Reshaping a nanobody against PRTRC system protein C

Target, PRTRC system protein C from Chloroflexota (possibly one domain of it): MTEQNPNTQPRIFKIGTTTIVEDESMSGKSLNEIKLNLQRTYPEVTHANIRETTLEDGSICYHFISRPGRKG

Starting nanobody: QVQLVESGGGLVQPGGSLRLSCAASGFTSSNYSMYWVRQAPGKGPEWLSHMNSSGRYTKYTDSVKGRFTISRDNAKNTLYLQMNSLKPDDTAVYYCVAEDFGGGLEEYWGQGTQVTVSS

Structure prediction before any mutation:
Amino acid sequence: MTEQNPNTQPRIFKIGTTTIVEDESMSGKSLNEIKLNLQRTYPEVTHANIRETTLEDGSICYHFISRPGRKG
Amino acid sequence: QVQLVESGGGLVQPGGSLRLSCAASGFTSSNYSMYWVRQAPGKGPEWLSHMNSSGRYTKYTDSVKGRFTISRDNAKNTLYLQMNSLKPDDTAVYYCVAEDFGGGLEEYWGQGTQVTVSS
């Protein structure tokens, strides 16, 4: 099995309990462009904080985190 | 305020090498990713390489993989693109791009530096 070509590794986007794996329509797009597209389906993304993690296979995962119930 | 300034472009013969630099300033956090993007005449922008905020993840598009290397120095304020085995098809304006995701998402572009590969 071919070891992972870094430029073929999909990015992962987590919105609450929903996980979205980068596909061809998202490939080559900046995080900003992807966020603007996602907020059409997931309005909570618009004001979410973004945190980045690296998964065990080396993929980047971006977590869209809704702000706490209190501003806080 | 955030500023990105590219340098190191120029005229080089096919097979040659160049190293581009991107001096970044004005960031108040380390929550940003860096990219190299190029735009050749008559073509859309091509996102060549990405380095995540920690520097542990790097990605290259197929057209430059094995020839170009993204890196940054210990100060973490300067991004580099080492370009080897240059071809005429690499002729383009090269941009440094930063996406700061510390609060929301802000995207910053440098002015670009011209790279011309010709005999």

The site spans the target's helical residues Leu31, Asn32 and Lys35, strand residues including Ile50, Glu52, Ile60 and Tyr62, and neighbouring loops. The nanobody approaches mainly through its CDR2 and CDR3 loops. Numbering is sequential along each chain, without an antibody scheme. All structures and binding effects here are computed rather than measured.

Changed residues always belong to the binder. Each mutant is built on and compared with the best design so far, and its changes are kept only if it does better.

What does Ser53→Arg/Lys59→Leu/Glu107→Gln do? Ser53 and Lys59, in CDR2, respectively hydrogen-bond to target Glu52 and rest against Asn7. Glu107, in CDR3, hydrogen-bonds to target Ser30.

Result: Predicted affinity holds about level, so the starting design stays. The mutant has no reliable pose to explain why.

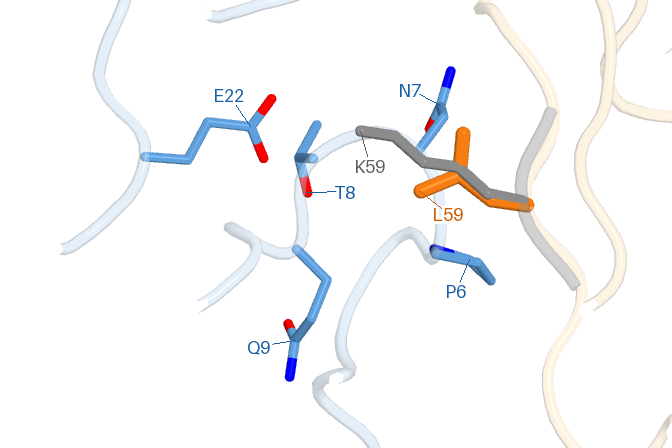
Lys59→Leu overlaid on the earlier pose near target Asn7 and Glu22, with the old side chain gray, the new one orange and target residues blue. The close-ups each come from a single predicted structure, whose polar contacts are dashed; the text counts only contacts that most of the models share.

How does Ser33→Glu/Tyr35→Phe fare? In CDR1, Ser33 grazes target Glu52 and Tyr62, while Tyr35 brushes Arg11 and Leu31.

Result: It underperforms in silico, and its placement is uncertain. A new carboxylate near target Glu52 might be repelled.

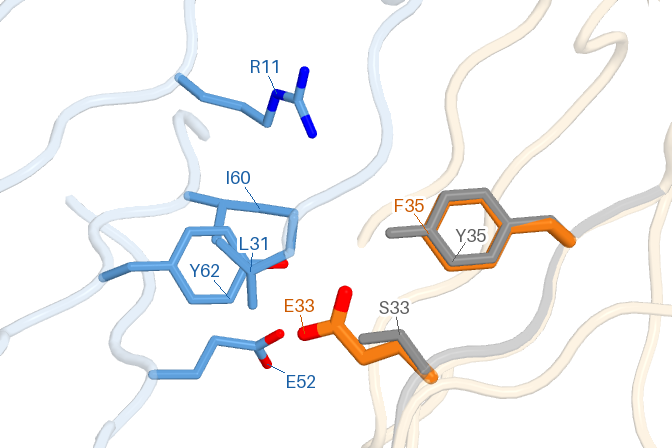
Ser33→Glu/Tyr35→Phe overlaid on the earlier pose near target Arg11, Leu31 and Glu52.

What comes of Tyr35→Leu/His50→Ile/Leu105→His? Tyr35 and CDR2's His50 contact the target only lightly, the latter at Ile60 and Tyr62. CDR3's Leu105 sits against target Leu31, Asn32, Lys35 and Ile50.

Result: Predicted affinity falls. No dependable pose emerges, but polar histidine may suit that partly hydrophobic patch poorly.

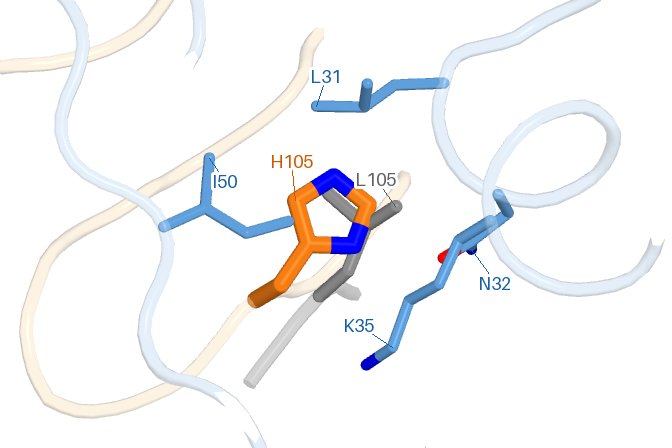
Leu105→His beside target Leu31, Asn32, Lys35 and Ile50.

What about Tyr57→Gln/Lys59→Ser/Glu99→Leu? CDR2's Tyr57 lies on target Gly58 and Ile60, and Lys59 on Asn7. CDR3's Glu99 hydrogen-bonds to target Ser30 and the backbone of Leu31 and Asn32.

Result: The mutant underperforms in silico and cannot be placed with certainty. Leucine's side chain makes no hydrogen bonds, one plausible cost.

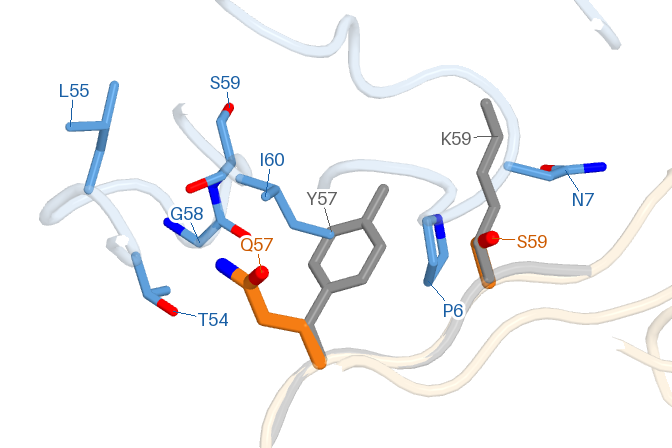
Tyr57→Gln/Lys59→Ser overlaid on the earlier pose near target Asn7, Gly58 and Ile60.

Where does Lys59→Arg/Gly102→Asp/Glu106→Lys lead? Lys59 leans on target Asn7, while the two CDR3 residues have no lasting target contact.

Result: Predicted affinity rises, and all three changes carry forward. Arg59 forms a salt bridge with target Glu22, though it also nears the like-charged Arg11. Asp102 and Lys106 make no stable contact, so the bridge is the likeliest contributor, although it is not tested alone.

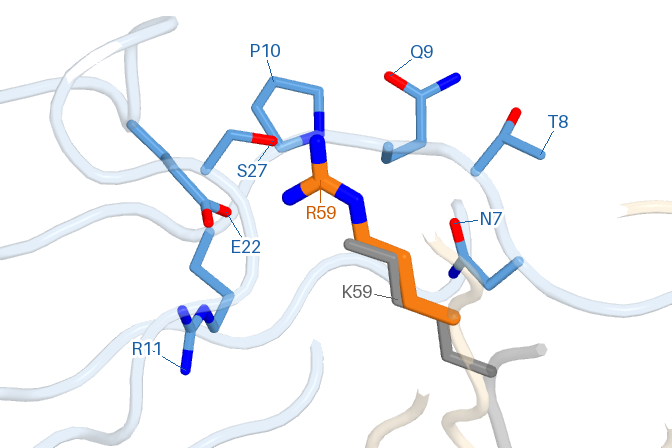
Lys59→Arg with target Asn7, Arg11 and Glu22.

What follows from Tyr57→Phe/Glu99→Pro/Glu107→Lys? Tyr57 now touches target Asn7 and Ile60 and hydrogen-bonds to the Gln9 backbone. Glu99 and Glu107 both bond to target Ser30, and Glu99 also to the Leu31 and Asn32 backbone.

Result: Predicted affinity falls sharply, with no trustworthy pose. Each change removes a group able to accept hydrogen bonds, so losses may accumulate.

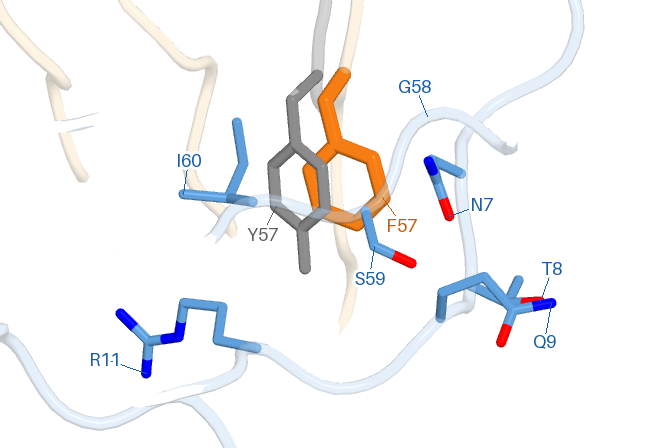
Tyr57→Phe overlaid on the earlier pose near target Asn7, Gln9 and Ile60.

How does Tyr35→Gly/Gly103→Glu/Leu105→Phe compare? Tyr35 touches target Ser30 and bonds to Arg11 and the Leu31 backbone. Gly103 has no regular partner, and Leu105 meets target Leu31, Asn32 and Ile50.

Result: It underperforms badly in silico. The pose is unresolved, but glycine may leave a cavity and phenylalanine may crowd the helix.

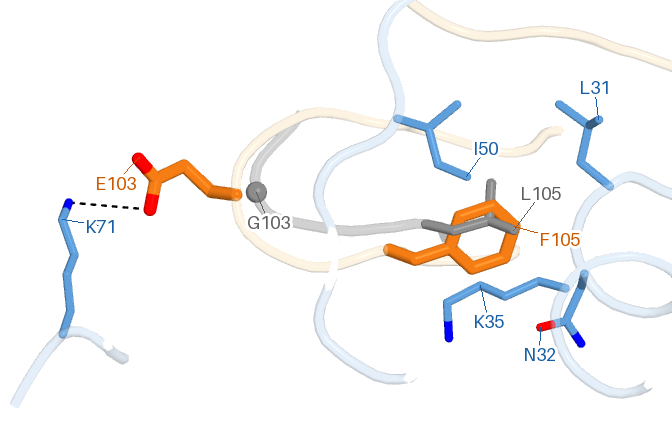
Gly103→Glu/Leu105→Phe near target Leu31, Lys35 and Ile50.

What happens with Arg59→Pro/Phe101→Val/Gly104→Leu? Arg59 pairs with target Glu22. In CDR3, Phe101 lies against target Leu31, Ile50 and Tyr62, while Gly104 makes no lasting contact.

Result: Predicted affinity falls and the docking is uncertain. Proline cannot form the salt bridge, and valine probably covers less hydrophobic surface.

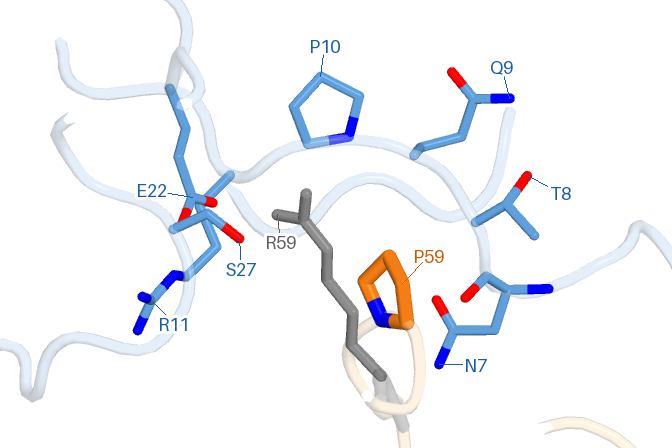
Arg59→Pro near target Arg11 and Glu22.

What is the effect of Asn52→Arg/Ser53→Tyr? CDR2's Asn52 hydrogen-bonds to target Glu52 and touches Ile60, while Ser53 only skims Glu52.

Result: This pair underperforms in silico, without a convincing pose. Arginine complements the target's charge, but two bulky side chains may not fit here.

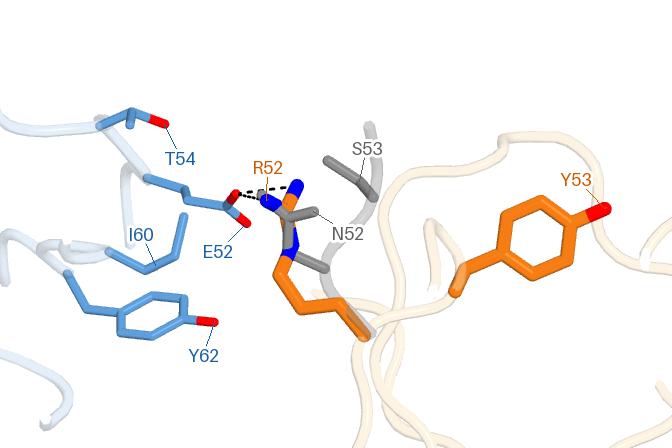
Asn52→Arg/Ser53→Tyr beside target Glu52, Thr54 and Ile60.

How does Ser53→Asn/Thr58→Ile turn out? Ser53 skims target Glu52, and CDR2's Thr58 shares a backbone-to-backbone hydrogen bond with target Asn7.

Result: Predicted affinity rises substantially, and both changes are kept. Asn53 has no stable partner, while Ile58 rests on target Thr8 and bonds to it through its backbone. The pose shifts: binder His50 gains a bond to the target's Gly28 backbone, and binder Arg56 settles on target Thr54 and Ile60. Tyr35 loses its bond to target Leu31, Tyr57 leaves Asn7, and Arg59 escapes the like charge of Arg11. This broader reseating may explain the gain.

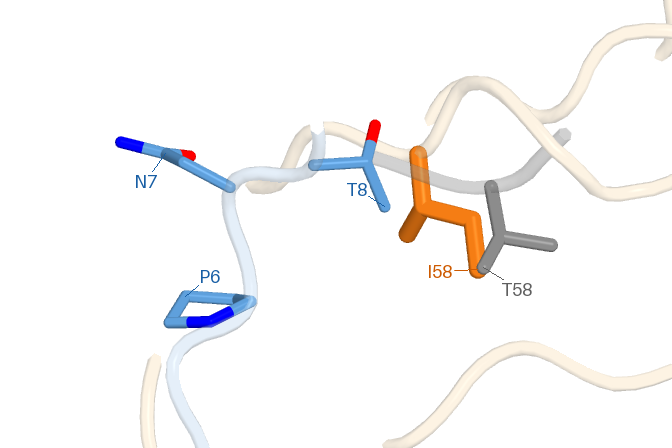
Thr58→Ile with target Pro6, Asn7 and Thr8.

What does Ser30→Glu/Tyr57→Arg bring? The binder's Ser30, in CDR1, has no steady partner. Tyr57 now nestles against target Arg11, Glu22 and Gly28, hydrogen-bonding to the first two and to the Gly28 backbone.

Result: Predicted affinity falls steeply, leaving the pose in doubt. Arginine lacks the aromatic ring and may be repelled by target Arg11.

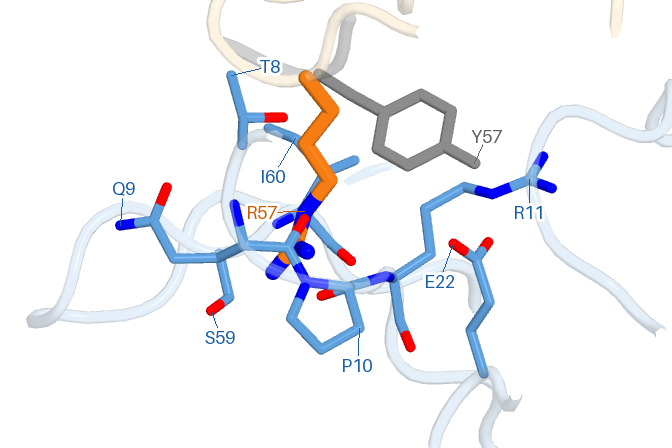
Tyr57→Arg overlaid on the earlier pose near target Arg11 and Glu22.

And Tyr35→His/His50→Ser/Tyr57→Glu? Tyr35 rests on target Ser30, His50 bonds to the target's Gly28 backbone, and Tyr57 links target Arg11, Glu22 and Gly28.

Result: The mutant underperforms by a wide margin in silico and has no secure placement. Serine may be too short to reach Gly28, and glutamate could be repelled by target Glu22.

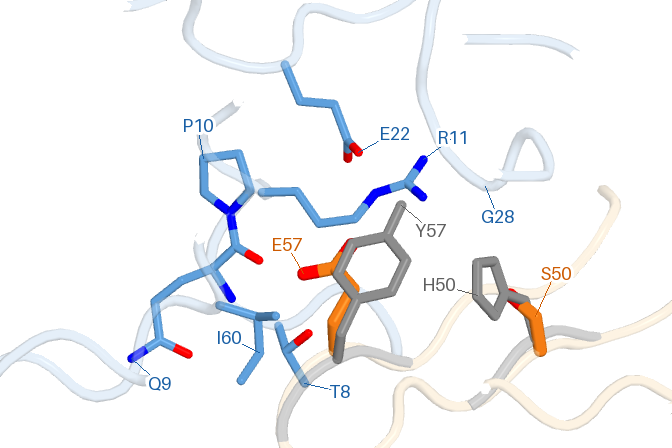
His50→Ser/Tyr57→Glu overlaid on the earlier pose near target Arg11, Glu22 and Gly28.

What results from Tyr57→Gln/Leu105→Ile? Tyr57 bonds to target Arg11, Glu22 and Gly28, while Leu105 contacts target Leu31, Asn32, Lys35 and Ile50.

Result: Predicted affinity falls a long way, and the binder moves. Gln57 bonds to the backbone of target Ala48 and Ile50, and Ile105 has no stable contact. The His50 and Ile58 hydrogen bonds disappear, as does Arg56's contact with target Ile60. Losing the tyrosine's network may be what releases the earlier pose.

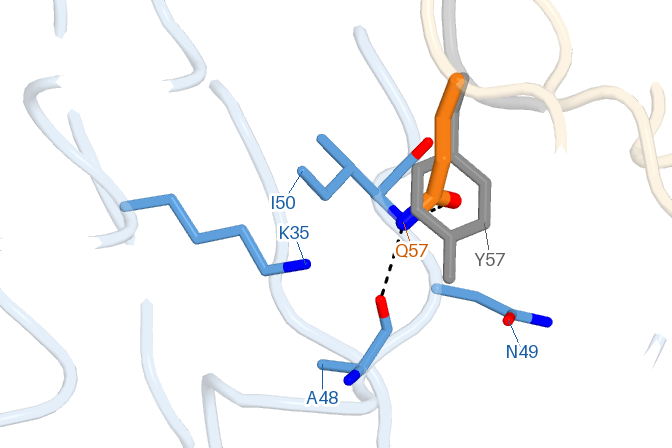
Tyr57→Gln near target Ala48, Asn49 and Ile50, with the old binder overlaid on the new pose.

How does Arg59→Lys/Glu99→His perform? Arg59 pairs with target Glu22, bonds to Thr8 and Ser27, and touches Asn7 and Gly28. Glu99 bonds to the backbone of target Leu31 and Asn32.

Result: It underperforms heavily in silico, with no credible pose. Lysine keeps the charge but offers fewer hydrogen-bond donors, and histidine may match the helix backbone less well than a carboxylate.

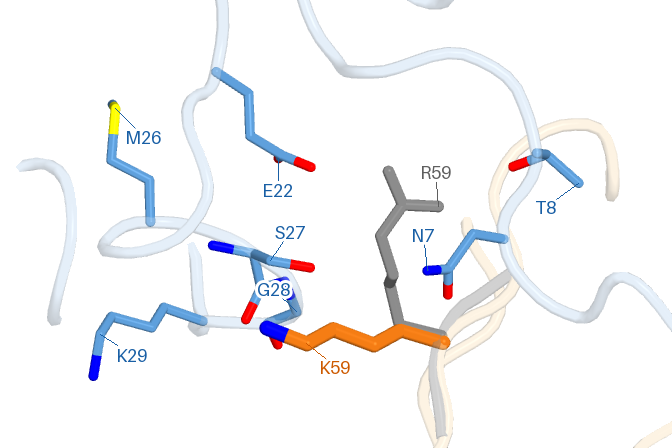
Arg59→Lys overlaid on the earlier pose near target Thr8, Glu22 and Ser27.

What about Tyr57→Pro/Arg59→Lys/Leu105→Pro? Tyr57 and Arg59 both engage target Glu22 and Gly28, while Leu105 sits between the target's helix and Ile50.

Result: Predicted affinity falls markedly. The complex is poorly defined, but two prolines may both strip contacts and distort the loops.

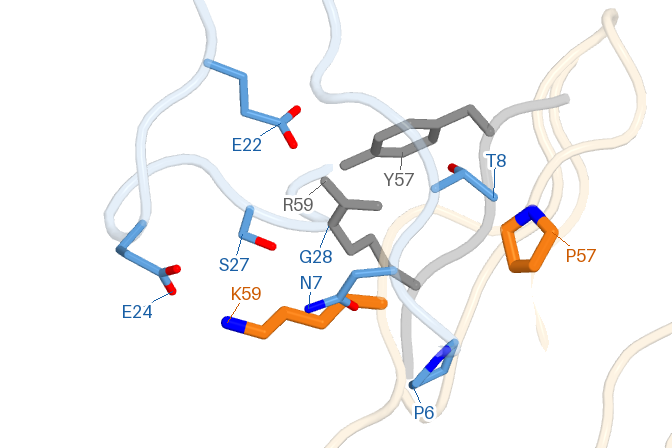
Tyr57→Pro/Arg59→Lys overlaid on the earlier pose near target Thr8, Glu22 and Gly28.

Where does Tyr57→Phe/Ile58→Ala/Phe101→Ser land? Tyr57 bonds to target Arg11, Glu22 and Gly28, Ile58 rests on Thr8, and Phe101 covers Leu31, Ile50, Glu52 and Tyr62.

Result: It greatly underperforms in silico and yields no firm pose. Losing a hydroxyl and shrinking two hydrophobic side chains could each contribute.

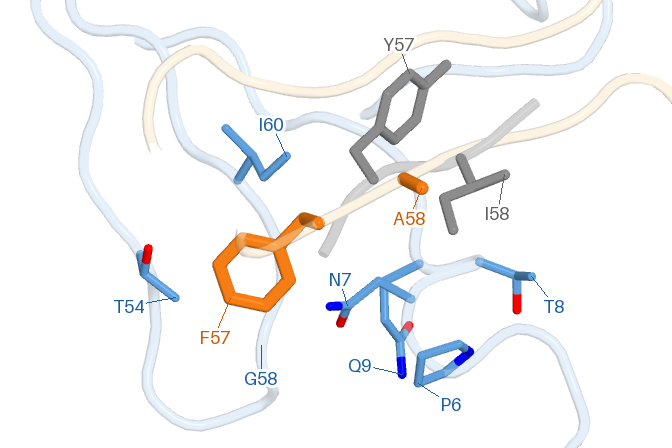
Tyr57→Phe/Ile58→Ala near target Asn7, Thr8 and Ile60.

What comes of Ser33→Met/Tyr57→Pro/Leu105→Val? Ser33 brushes target Tyr62, Tyr57 holds target Arg11, Glu22 and Gly28, and Leu105 touches the helix and Ile50.

Result: Predicted affinity falls sharply and the placement is unreliable. Proline cannot reproduce tyrosine's bonds, and valine may fall short of the helix.

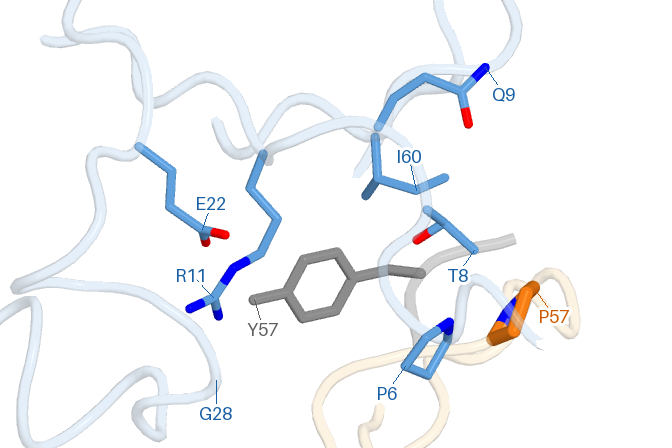
Tyr57→Pro overlaid on the earlier pose near target Arg11, Glu22 and Gly28.

How does Ser33→Ala/Tyr57→His/Gly103→Pro fare? Ser33 grazes target Tyr62, Tyr57 links target Arg11, Glu22 and Gly28, and Gly103 has no lasting contact.

Result: The mutant strongly underperforms in silico. Ala33 and Pro103 add no contacts, while His57 touches target Asn7, Arg11, Ser59 and Ile60 and bonds to the Gln9 backbone. The pose shifts, giving binder Tyr35, His50 and Arg56 new partners but costing the contacts with target Gly28. Histidine may be too short to stand in for tyrosine.

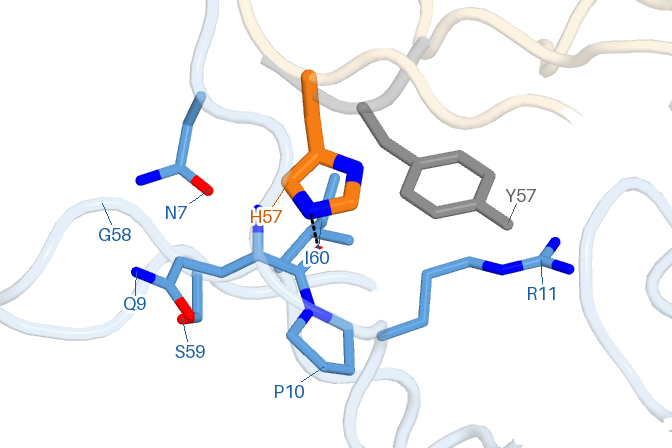
Tyr57→His with target Asn7, Gln9, Arg11 and Ile60.

What does Tyr35→Phe/Asn53→His/Leu105→Ile do? Tyr35 rests on target Ser30, Asn53 has no stable partner, and Leu105 meets target Leu31, Asn32, Lys35 and Ile50.

Result: It outperforms the best design so far in silico, and all three changes stay. Phe35 and Ile105 keep the same partners and His53 gains none, so contacts do not explain the gain. Ile105's fit here suggests that Gln57 was the main trouble in their earlier pairing.

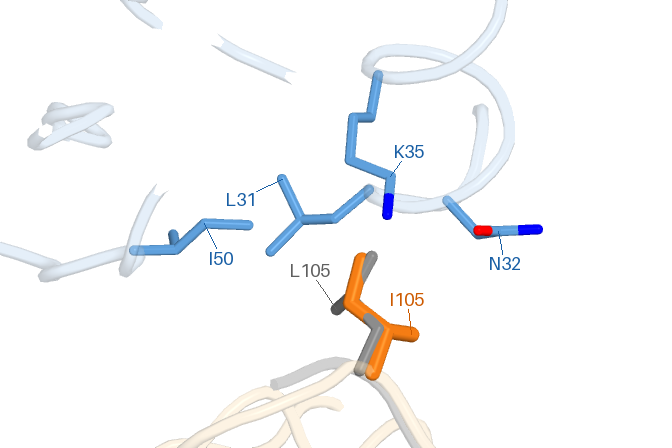
Leu105→Ile against target Leu31, Asn32, Lys35 and Ile50.

That mutant is the best overall, with a confidently modelled interface and much higher predicted affinity than the start. It carries Tyr35→Phe/Ser53→His/Thr58→Ile/Lys59→Arg/Gly102→Asp/Leu105→Ile/Glu106→Lys.

Its sequence: QVQLVESGGGLVQPGGSLRLSCAASGFTSSNYSMFWVRQAPGKGPEWLSHMNHSGRYIRYTDSVKGRFTISRDNAKNTLYLQMNSLKPDDTAVYYCVAEDFDGGIKEYWGQGTQVTVSS

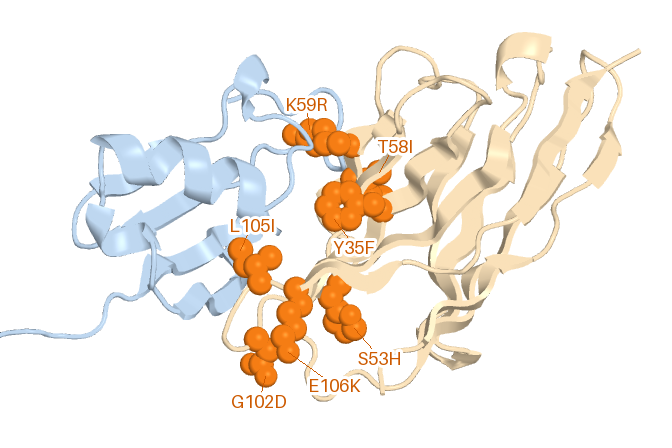
The final complex, with the target pale blue, the binder pale orange and side chains that differ from the start as orange spheres.

What does this target want from a binder? In CDR2, the predictions favor Tyr57, whose ring and hydroxyl engage target Arg11, Glu22 and Gly28, and Arg59, which pairs with Glu22 and bonds to the surrounding loops. Ile58 accompanies the favored pose, supported by binder His50 at target Gly28, Asn52 at Glu52, and Arg56 on Thr54 and Ile60.

In CDR3, they favor a carboxylate at 99 for the helix backbone, an aromatic ring at 101 over target Leu31, Ile50 and Tyr62, and leucine or isoleucine at 105. In CDR1, position 35 suits tyrosine or phenylalanine against target Ser30.

The predictions argue against replacing Tyr57 or Glu99, shrinking Phe101, enlarging Asn52, or putting proline at contact positions. Because every mutant combines changes, these preferences for single positions remain inferences.